User: How does this 92-residue minibinder sit on its target, a type II toxin-antitoxin system VapC family toxin from a Nitrososphaerota archaeon?

Target: MTRRWRFRETGDAKLSLNARSYAFDAGVIFLFYAGVPSVRAFFDRVFAGRASGFVSEVNLAEFYYKTAEKKGVDVAEIQYRQVRGSPLKVVAPDEDTTREAALWKFRNRTLSLADCFAIATWRERAQILLTTDSELAKLKGVKSEYISVP

Starting design: MDEELEEFRKEVEEELEEVVRKRIGKKEKKEIKKEVKKFKKKEEPEDGEIIKLQAIFLKIFEKYKSPNIMRYIPGGLEDVKKFVEILERALN

Expert: All structures and changes in binding here are predictions, not measurements. The binder's first helix lays Phe8 against target Phe47 and Ala48, while its third lines up Ile51, Gln54 and Leu58 along the target helix spanning Val75 to Gln82. Binder Ile73, in a loop, nestles among target Phe32, Phe47, Gln82 and Ser86. Salt bridges join binder Glu4, Arg9, Glu62 and Asp79 to target Arg50, Asp44, Arg81 and Arg40, respectively. This design is the baseline until a mutant improves on it.

User: Is the Glu62 to Ala mutant likely to gain or lose affinity?

Expert: It is predicted to lose affinity. Alanine cannot keep the third helix's salt bridge to target Arg81. Binder Gln54 also loses its hydrogen bonds to target Gln79 and Gln82, and binder Leu58 leaves target Ile78, so the cost may lie in this wider loosening.

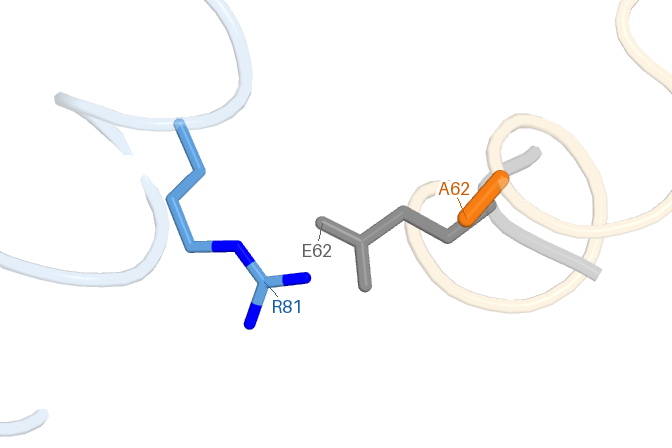
Glu62 to Ala beside target Arg81, with the old side chain gray, the new one orange and the target residue blue. Throughout, dashed lines are the polar contacts of just the one model drawn; some don't hold up in repeat predictions, and the text doesn't count them.

User: Would the Lys22 to Glu mutant bind less well than the baseline?

Expert: No, it is expected to bind about as well. Neither side chain at this first-helix position keeps contact with the target, which probably explains why reversing the charge matters little. Lys22 stays.

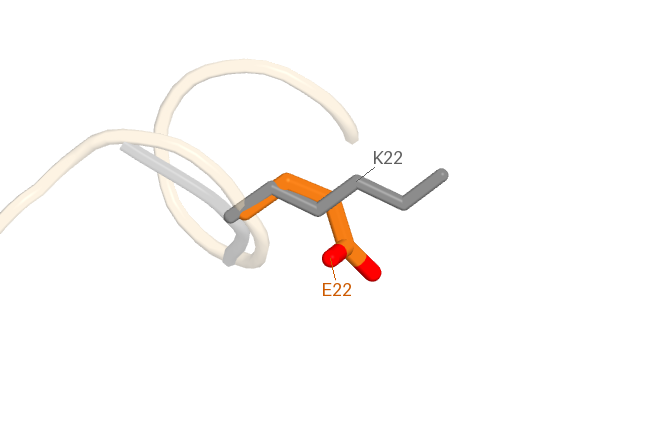
Lys22 to Glu, with no target residue near enough to draw.

User: Does Met70 to Glu make the binder less effective?

Expert: Yes, its modelled binding is weaker. Methionine, in the fourth helix, grazes target Gly85, Ser86 and Pro87, whereas glutamate brushes only Gly85. Binder Gln54 again loses its hydrogen bonds to target Gln79 and Gln82. A charge beside this uncharged patch may unsettle the neighbouring interface.

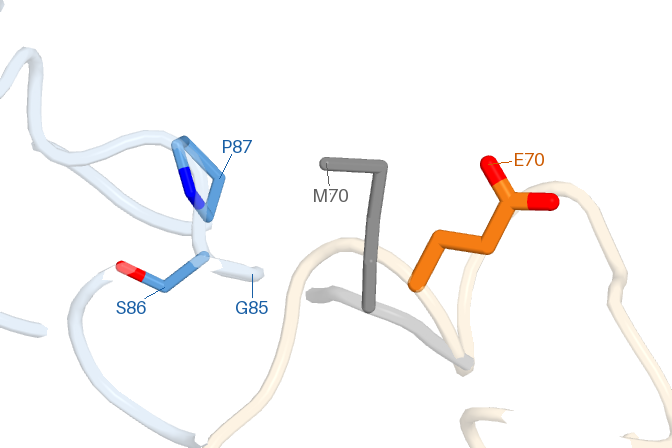
Met70 to Glu near target Gly85, Ser86 and Pro87.

User: Explain whether Arg9 to Lys gains or loses affinity.

Expert: Neither; predicted affinity is conserved. In the first helix, arginine pairs with target Asp44 but lies near the similarly positive target Arg40. Lysine keeps the salt bridge, rests against Asp44 and avoids that like charge. Either positive side chain seems adequate, and Arg9 stays.

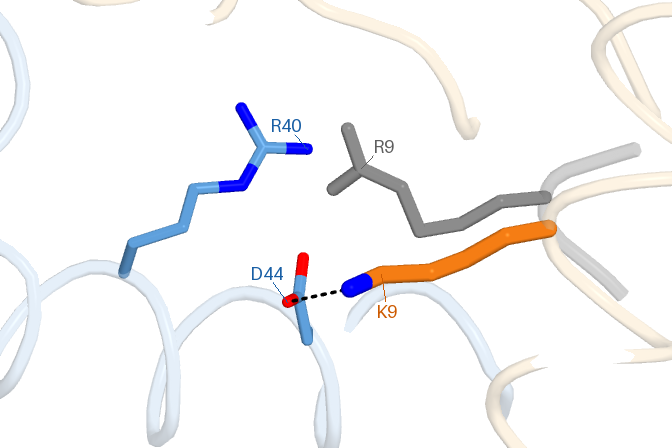
Arg9 to Lys with target Arg40 and Asp44.

User: Does Asp2 to Tyr reduce affinity?

Expert: Yes, it reduces the computed affinity. This position lies in the loop at the binder's N-terminus, where neither aspartate nor tyrosine holds a lasting contact with the target. The contacts do not explain the loss.

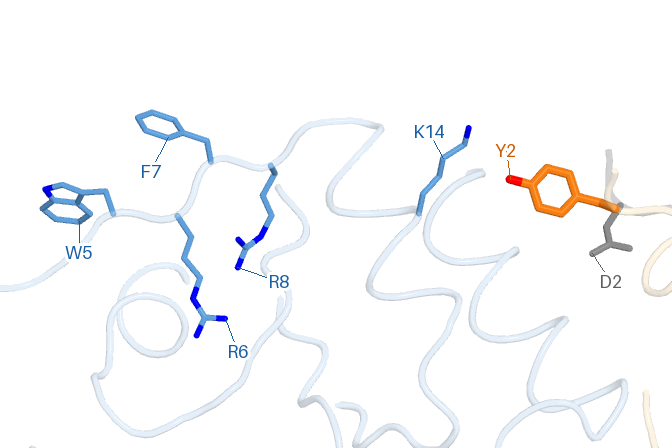
Asp2 to Tyr with target Trp5, Arg6, Phe7, Arg8 and Lys14.

User: Assess whether Asp2 to Trp is likely to gain or lose affinity.

Expert: A loss is predicted. Unlike aspartate, tryptophan reaches target Leu17, and binder Asp79 also settles against target Arg40, yet these additions bring no net benefit. Since both aromatic replacements fare worse, the negative charge or small size of binder Asp2 may be useful.

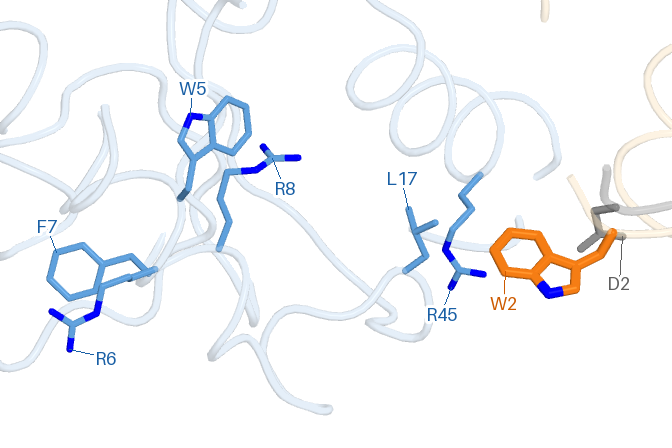
Asp2 to Trp with target Trp5, Arg6, Phe7, Arg8, Leu17 and Arg45.

User: Would Phe61 to Gln bind less well than the baseline?

Expert: No, it is predicted to bind better. Phenylalanine, in the third helix, lies against target Gly85, while glutamine has no stable partner. Further along that helix, binder Asp47 now meets target Lys71, and binder Ile51 meets target Ile78. Removing the bulky ring may let the helix seat better. Gln61 joins the baseline.

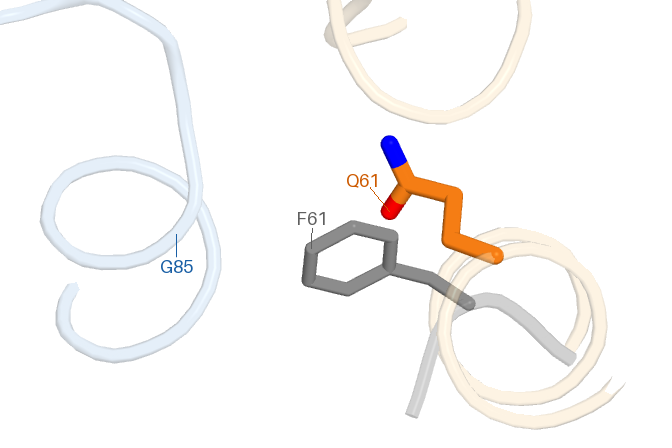
Phe61 to Gln beside target Gly85.

User: On this new baseline, does Arg9 to Lys make binding less effective?

Expert: No, it is modelled as about equally effective. Both side chains pair with target Asp44 and sit near target Arg40, so the electrostatics look similar. Binder Asp47 loses its touch on target Lys71 without evident cost. The baseline is unchanged.

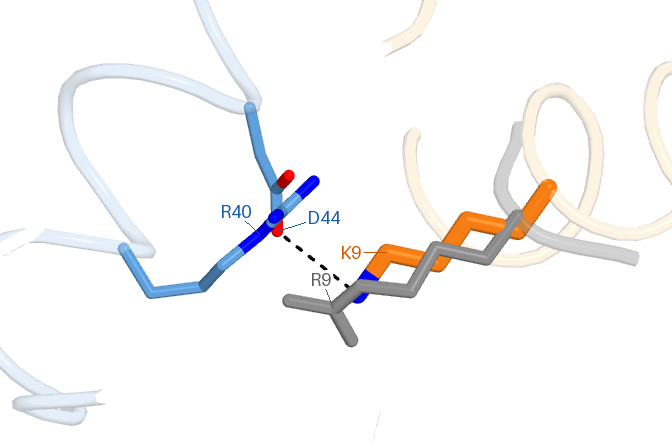
Arg9 to Lys near target Arg40 and Asp44.

User: Explain whether Asp79 to Trp gains or loses affinity.

Expert: It loses predicted affinity. Aspartate, in the fifth helix, forms a salt bridge with target Arg40. Tryptophan leans on that arginine but cannot balance its charge, which is the likely cost. Elsewhere, binder Gln61 gains a hydrogen bond to the backbone of target Gly85, and binder Leu5 parts from target Arg45.

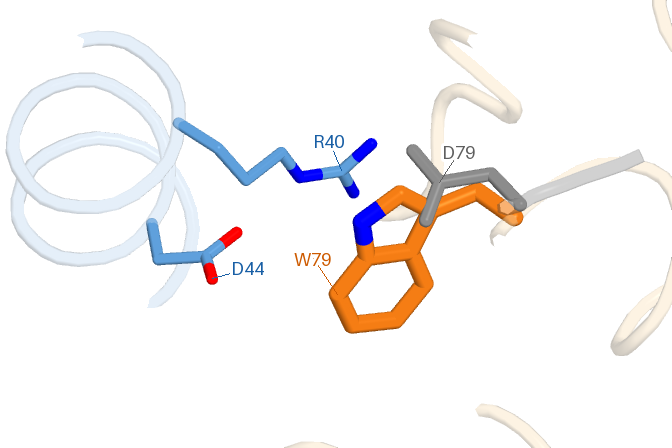
Asp79 to Trp with target Arg40 and Asp44.

User: Does Phe57 to Met reduce affinity?

Expert: No, it raises the computed affinity. Neither residue at this third-helix position engages the target steadily, so the effect is probably indirect, perhaps through flexible methionine altering the binder's own packing. Binder Asp2 gains a salt bridge to target Arg50, while binder Arg71 loses its hydrogen bond to the backbone of target Phe47 and binder Ile73 leaves target Tyr33. Met57 is carried forward with Gln61.

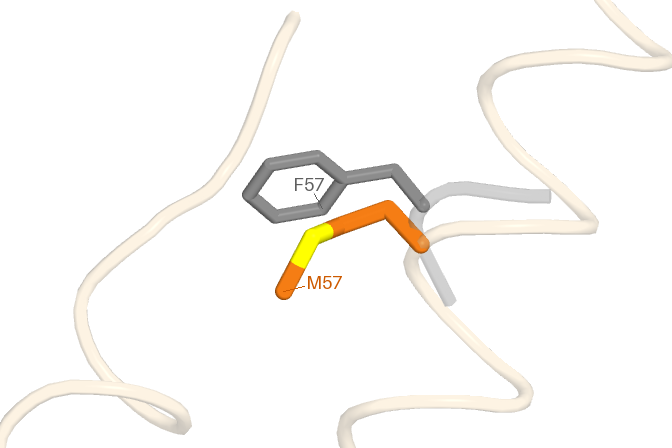
Phe57 to Met, with no target residue close enough to show.

User: With Met57 in place, is Arg9 to Lys likely to gain or lose affinity?

Expert: Likely neither; affinity is expected to hold. Arginine has no settled contact in this model, whereas lysine lies against target Asp44 and forms a salt bridge with it. That brings no clear gain, suggesting the pairing contributes little. Arg9 remains.

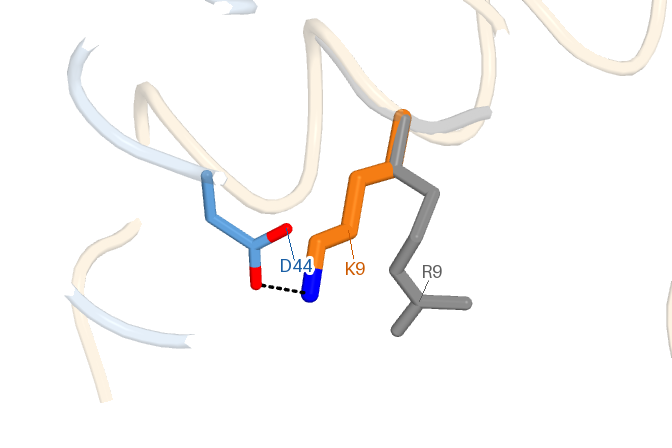
Arg9 to Lys beside target Asp44.

User: Would Gly75 to Gln bind less well than the baseline?

Expert: Yes, it is predicted to bind far less well. This loop glycine just skims target Phe32 and Tyr33. With glutamine, the binder cannot be placed reliably, so its new contacts are unknown. There may be no room for a side chain, or the loop may need a backbone shape that favors glycine.

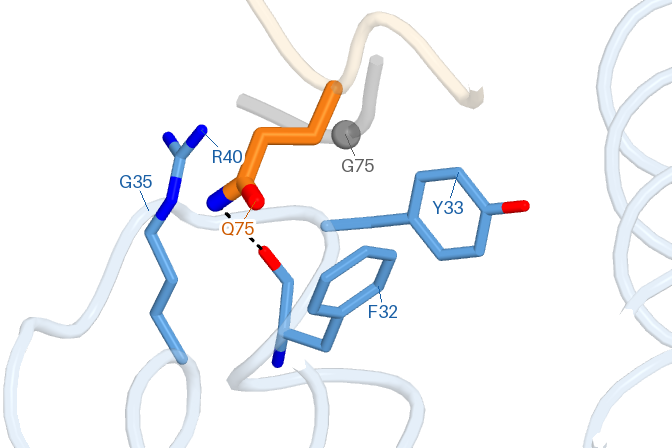
Gly75 to Gln with target Phe32, Tyr33, Gly35 and Arg40.

User: Does Ile73 to Met render the binder less effective?

Expert: No, modelled binding is about the same. Methionine keeps this loop's contacts with target Phe32, Phe47 and Gln82, and trades Ser86 for Tyr33 and Val83. This largely hydrophobic patch appears to accept either a branched or an unbranched nonpolar side chain. Ile73 stays.

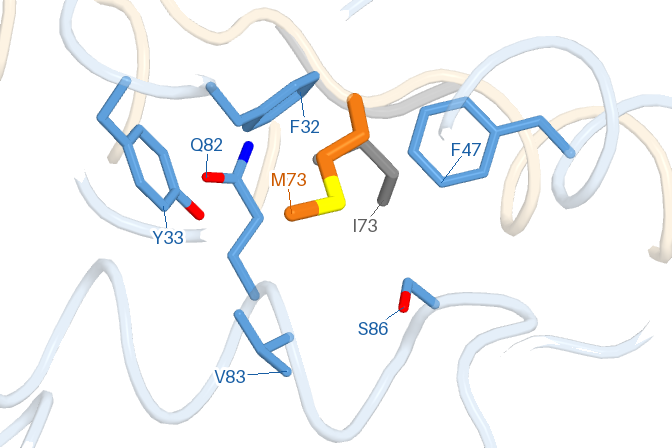
Ile73 to Met among target Phe32, Tyr33, Phe47, Gln82, Val83 and Ser86.

User: Explain whether Asp79 to Trp gains or loses affinity against the present baseline.

Expert: It suffers a large predicted loss. The salt bridge to target Arg40 again gives way to simple contact. Binder Asp2 also loses target Arg50, and binder Ile51 loses target Ile78. A backbone hydrogen bond between binder Gln54 and target Gln82, and contact between binder Ile73 and target Tyr33, do not compensate. Losses on both backgrounds suggest that Arg40 prefers an acidic partner.

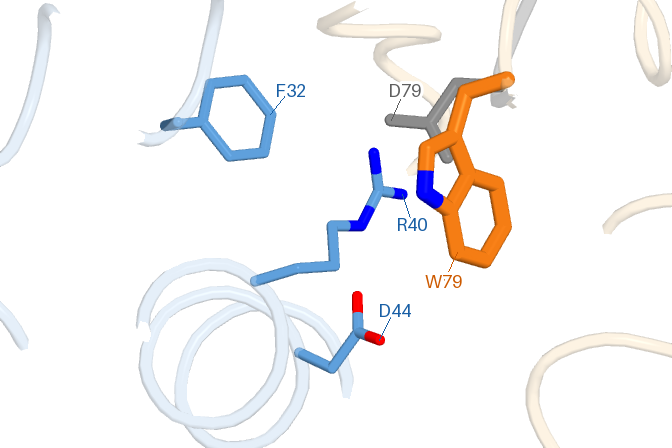
Asp79 to Trp near target Phe32, Arg40 and Asp44.

User: Does Glu62 to Ala reduce affinity now that Met57 and Gln61 are present?

Expert: No, here it raises the predicted affinity. The salt bridge to target Arg81 disappears as before, but binder Gln54 keeps its bond to target Gln79. Binder Ile51 gains target Asp74, binder Ile73 exchanges target Gln82 for Pro87, and binder Pro74 makes a backbone hydrogen bond to target Gln82. With its neighbours changed, the helix may settle better without the bridge. Ala62 enters the baseline.

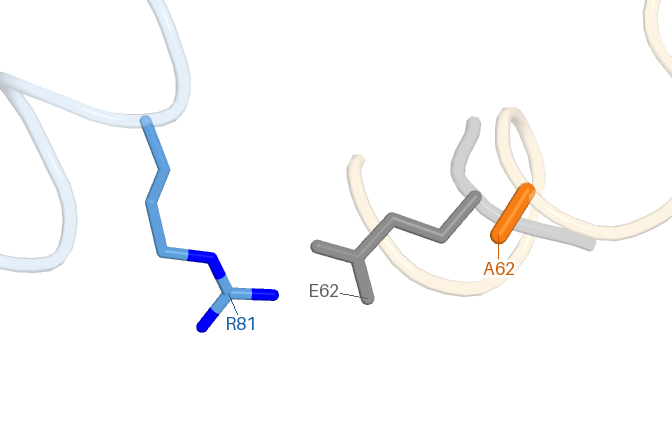
Glu62 to Ala with target Arg81.

User: Assess whether Pro74 to Phe is likely to gain or lose affinity.

Expert: It is expected to lose a great deal. Proline's backbone hydrogen bond to target Gln82 is replaced by a glancing touch. Binder Gln54 loses its bond to target Gln79, binder Ile73 shifts from target Pro87 back to Gln82, and binder Tyr72 meets target Phe47. Proline's rigid ring probably holds the loop in a shape that phenylalanine cannot maintain.

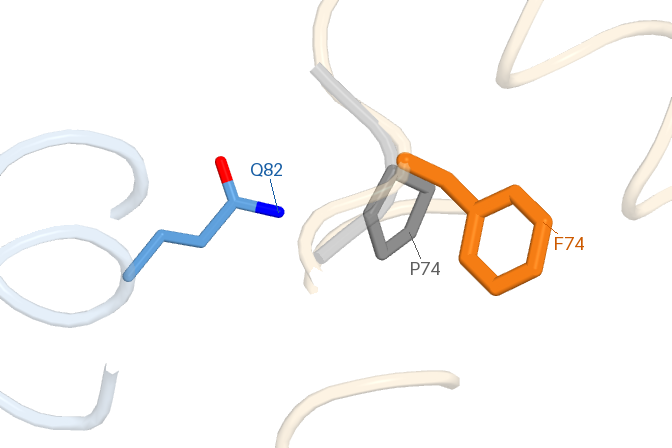
Pro74 to Phe beside target Gln82.

User: Would Phe8 to Leu bind less well than the baseline?

Expert: No, it is predicted to bind about as well. Both residues rest on target Ala48 from the first helix, so a smaller hydrophobic side chain seems sufficient. Binder Arg71 and Ile73 lose contact with target Pro87 without a clear penalty. Phe8 stays.

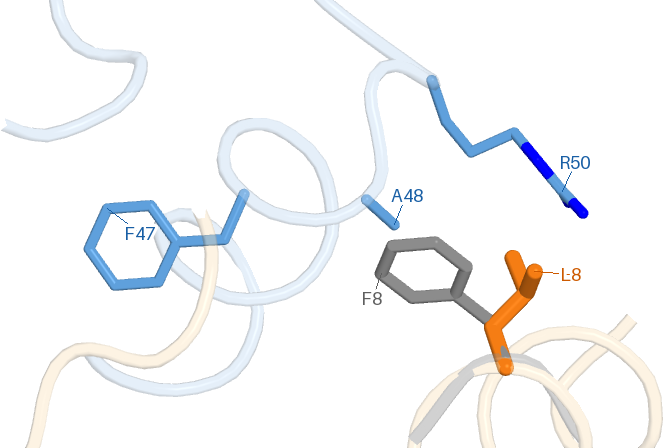
Phe8 to Leu with target Phe47, Ala48 and Arg50.

User: Which design comes out best overall?

Expert: The one combining Phe57 to Met, Phe61 to Gln and Glu62 to Ala. Its predicted binding is far better than the starting design's, and its interface is modelled with confidence. None of the new side chains holds a steady target contact, so they seem to help by changing how other residues sit.

Final design: MDEELEEFRKEVEEELEEVVRKRIGKKEKKEIKKEVKKFKKKEEPEDGEIIKLQAIMLKIQAKYKSPNIMRYIPGGLEDVKKFVEILERALN

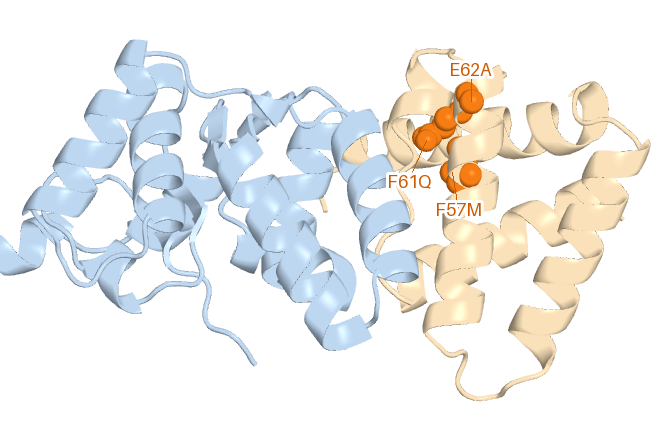
The final complex, with the target pale blue, the binder pale orange and the side chains that differ from the start as orange spheres.

User: What does this target want from a binder?

Expert: The predictions favor nonpolar contacts supported by complementary charges. Binder Ile51 and Leu58 cover the target helix around Val75 and Ile78, while polar binder Gln54 bonds to target Gln79, a link missing in several poorer mutants. Binder Arg71 bonds to the backbone of target Phe47. The adjoining binder loop does best with isoleucine or methionine at 73, facing target Phe32 and Phe47, then proline at 74 and glycine at 75. Binder position 8 accepts phenylalanine or leucine.

Among charges, the models favor binder Asp79 opposite target Arg40, and they pair binder Asp2 and Glu4 with target Arg50 and binder Asp47 with target Lys71. Arginine or lysine serves at binder position 9, near target Asp44.

On the binder, the predictions argue against aromatics at 2, tryptophan at 79, glutamate at 70 and added bulk at 74 or 75. They prefer methionine at 57 and glutamine at 61 to phenylalanine, and favor alanine at 62 only in the design that already carries both.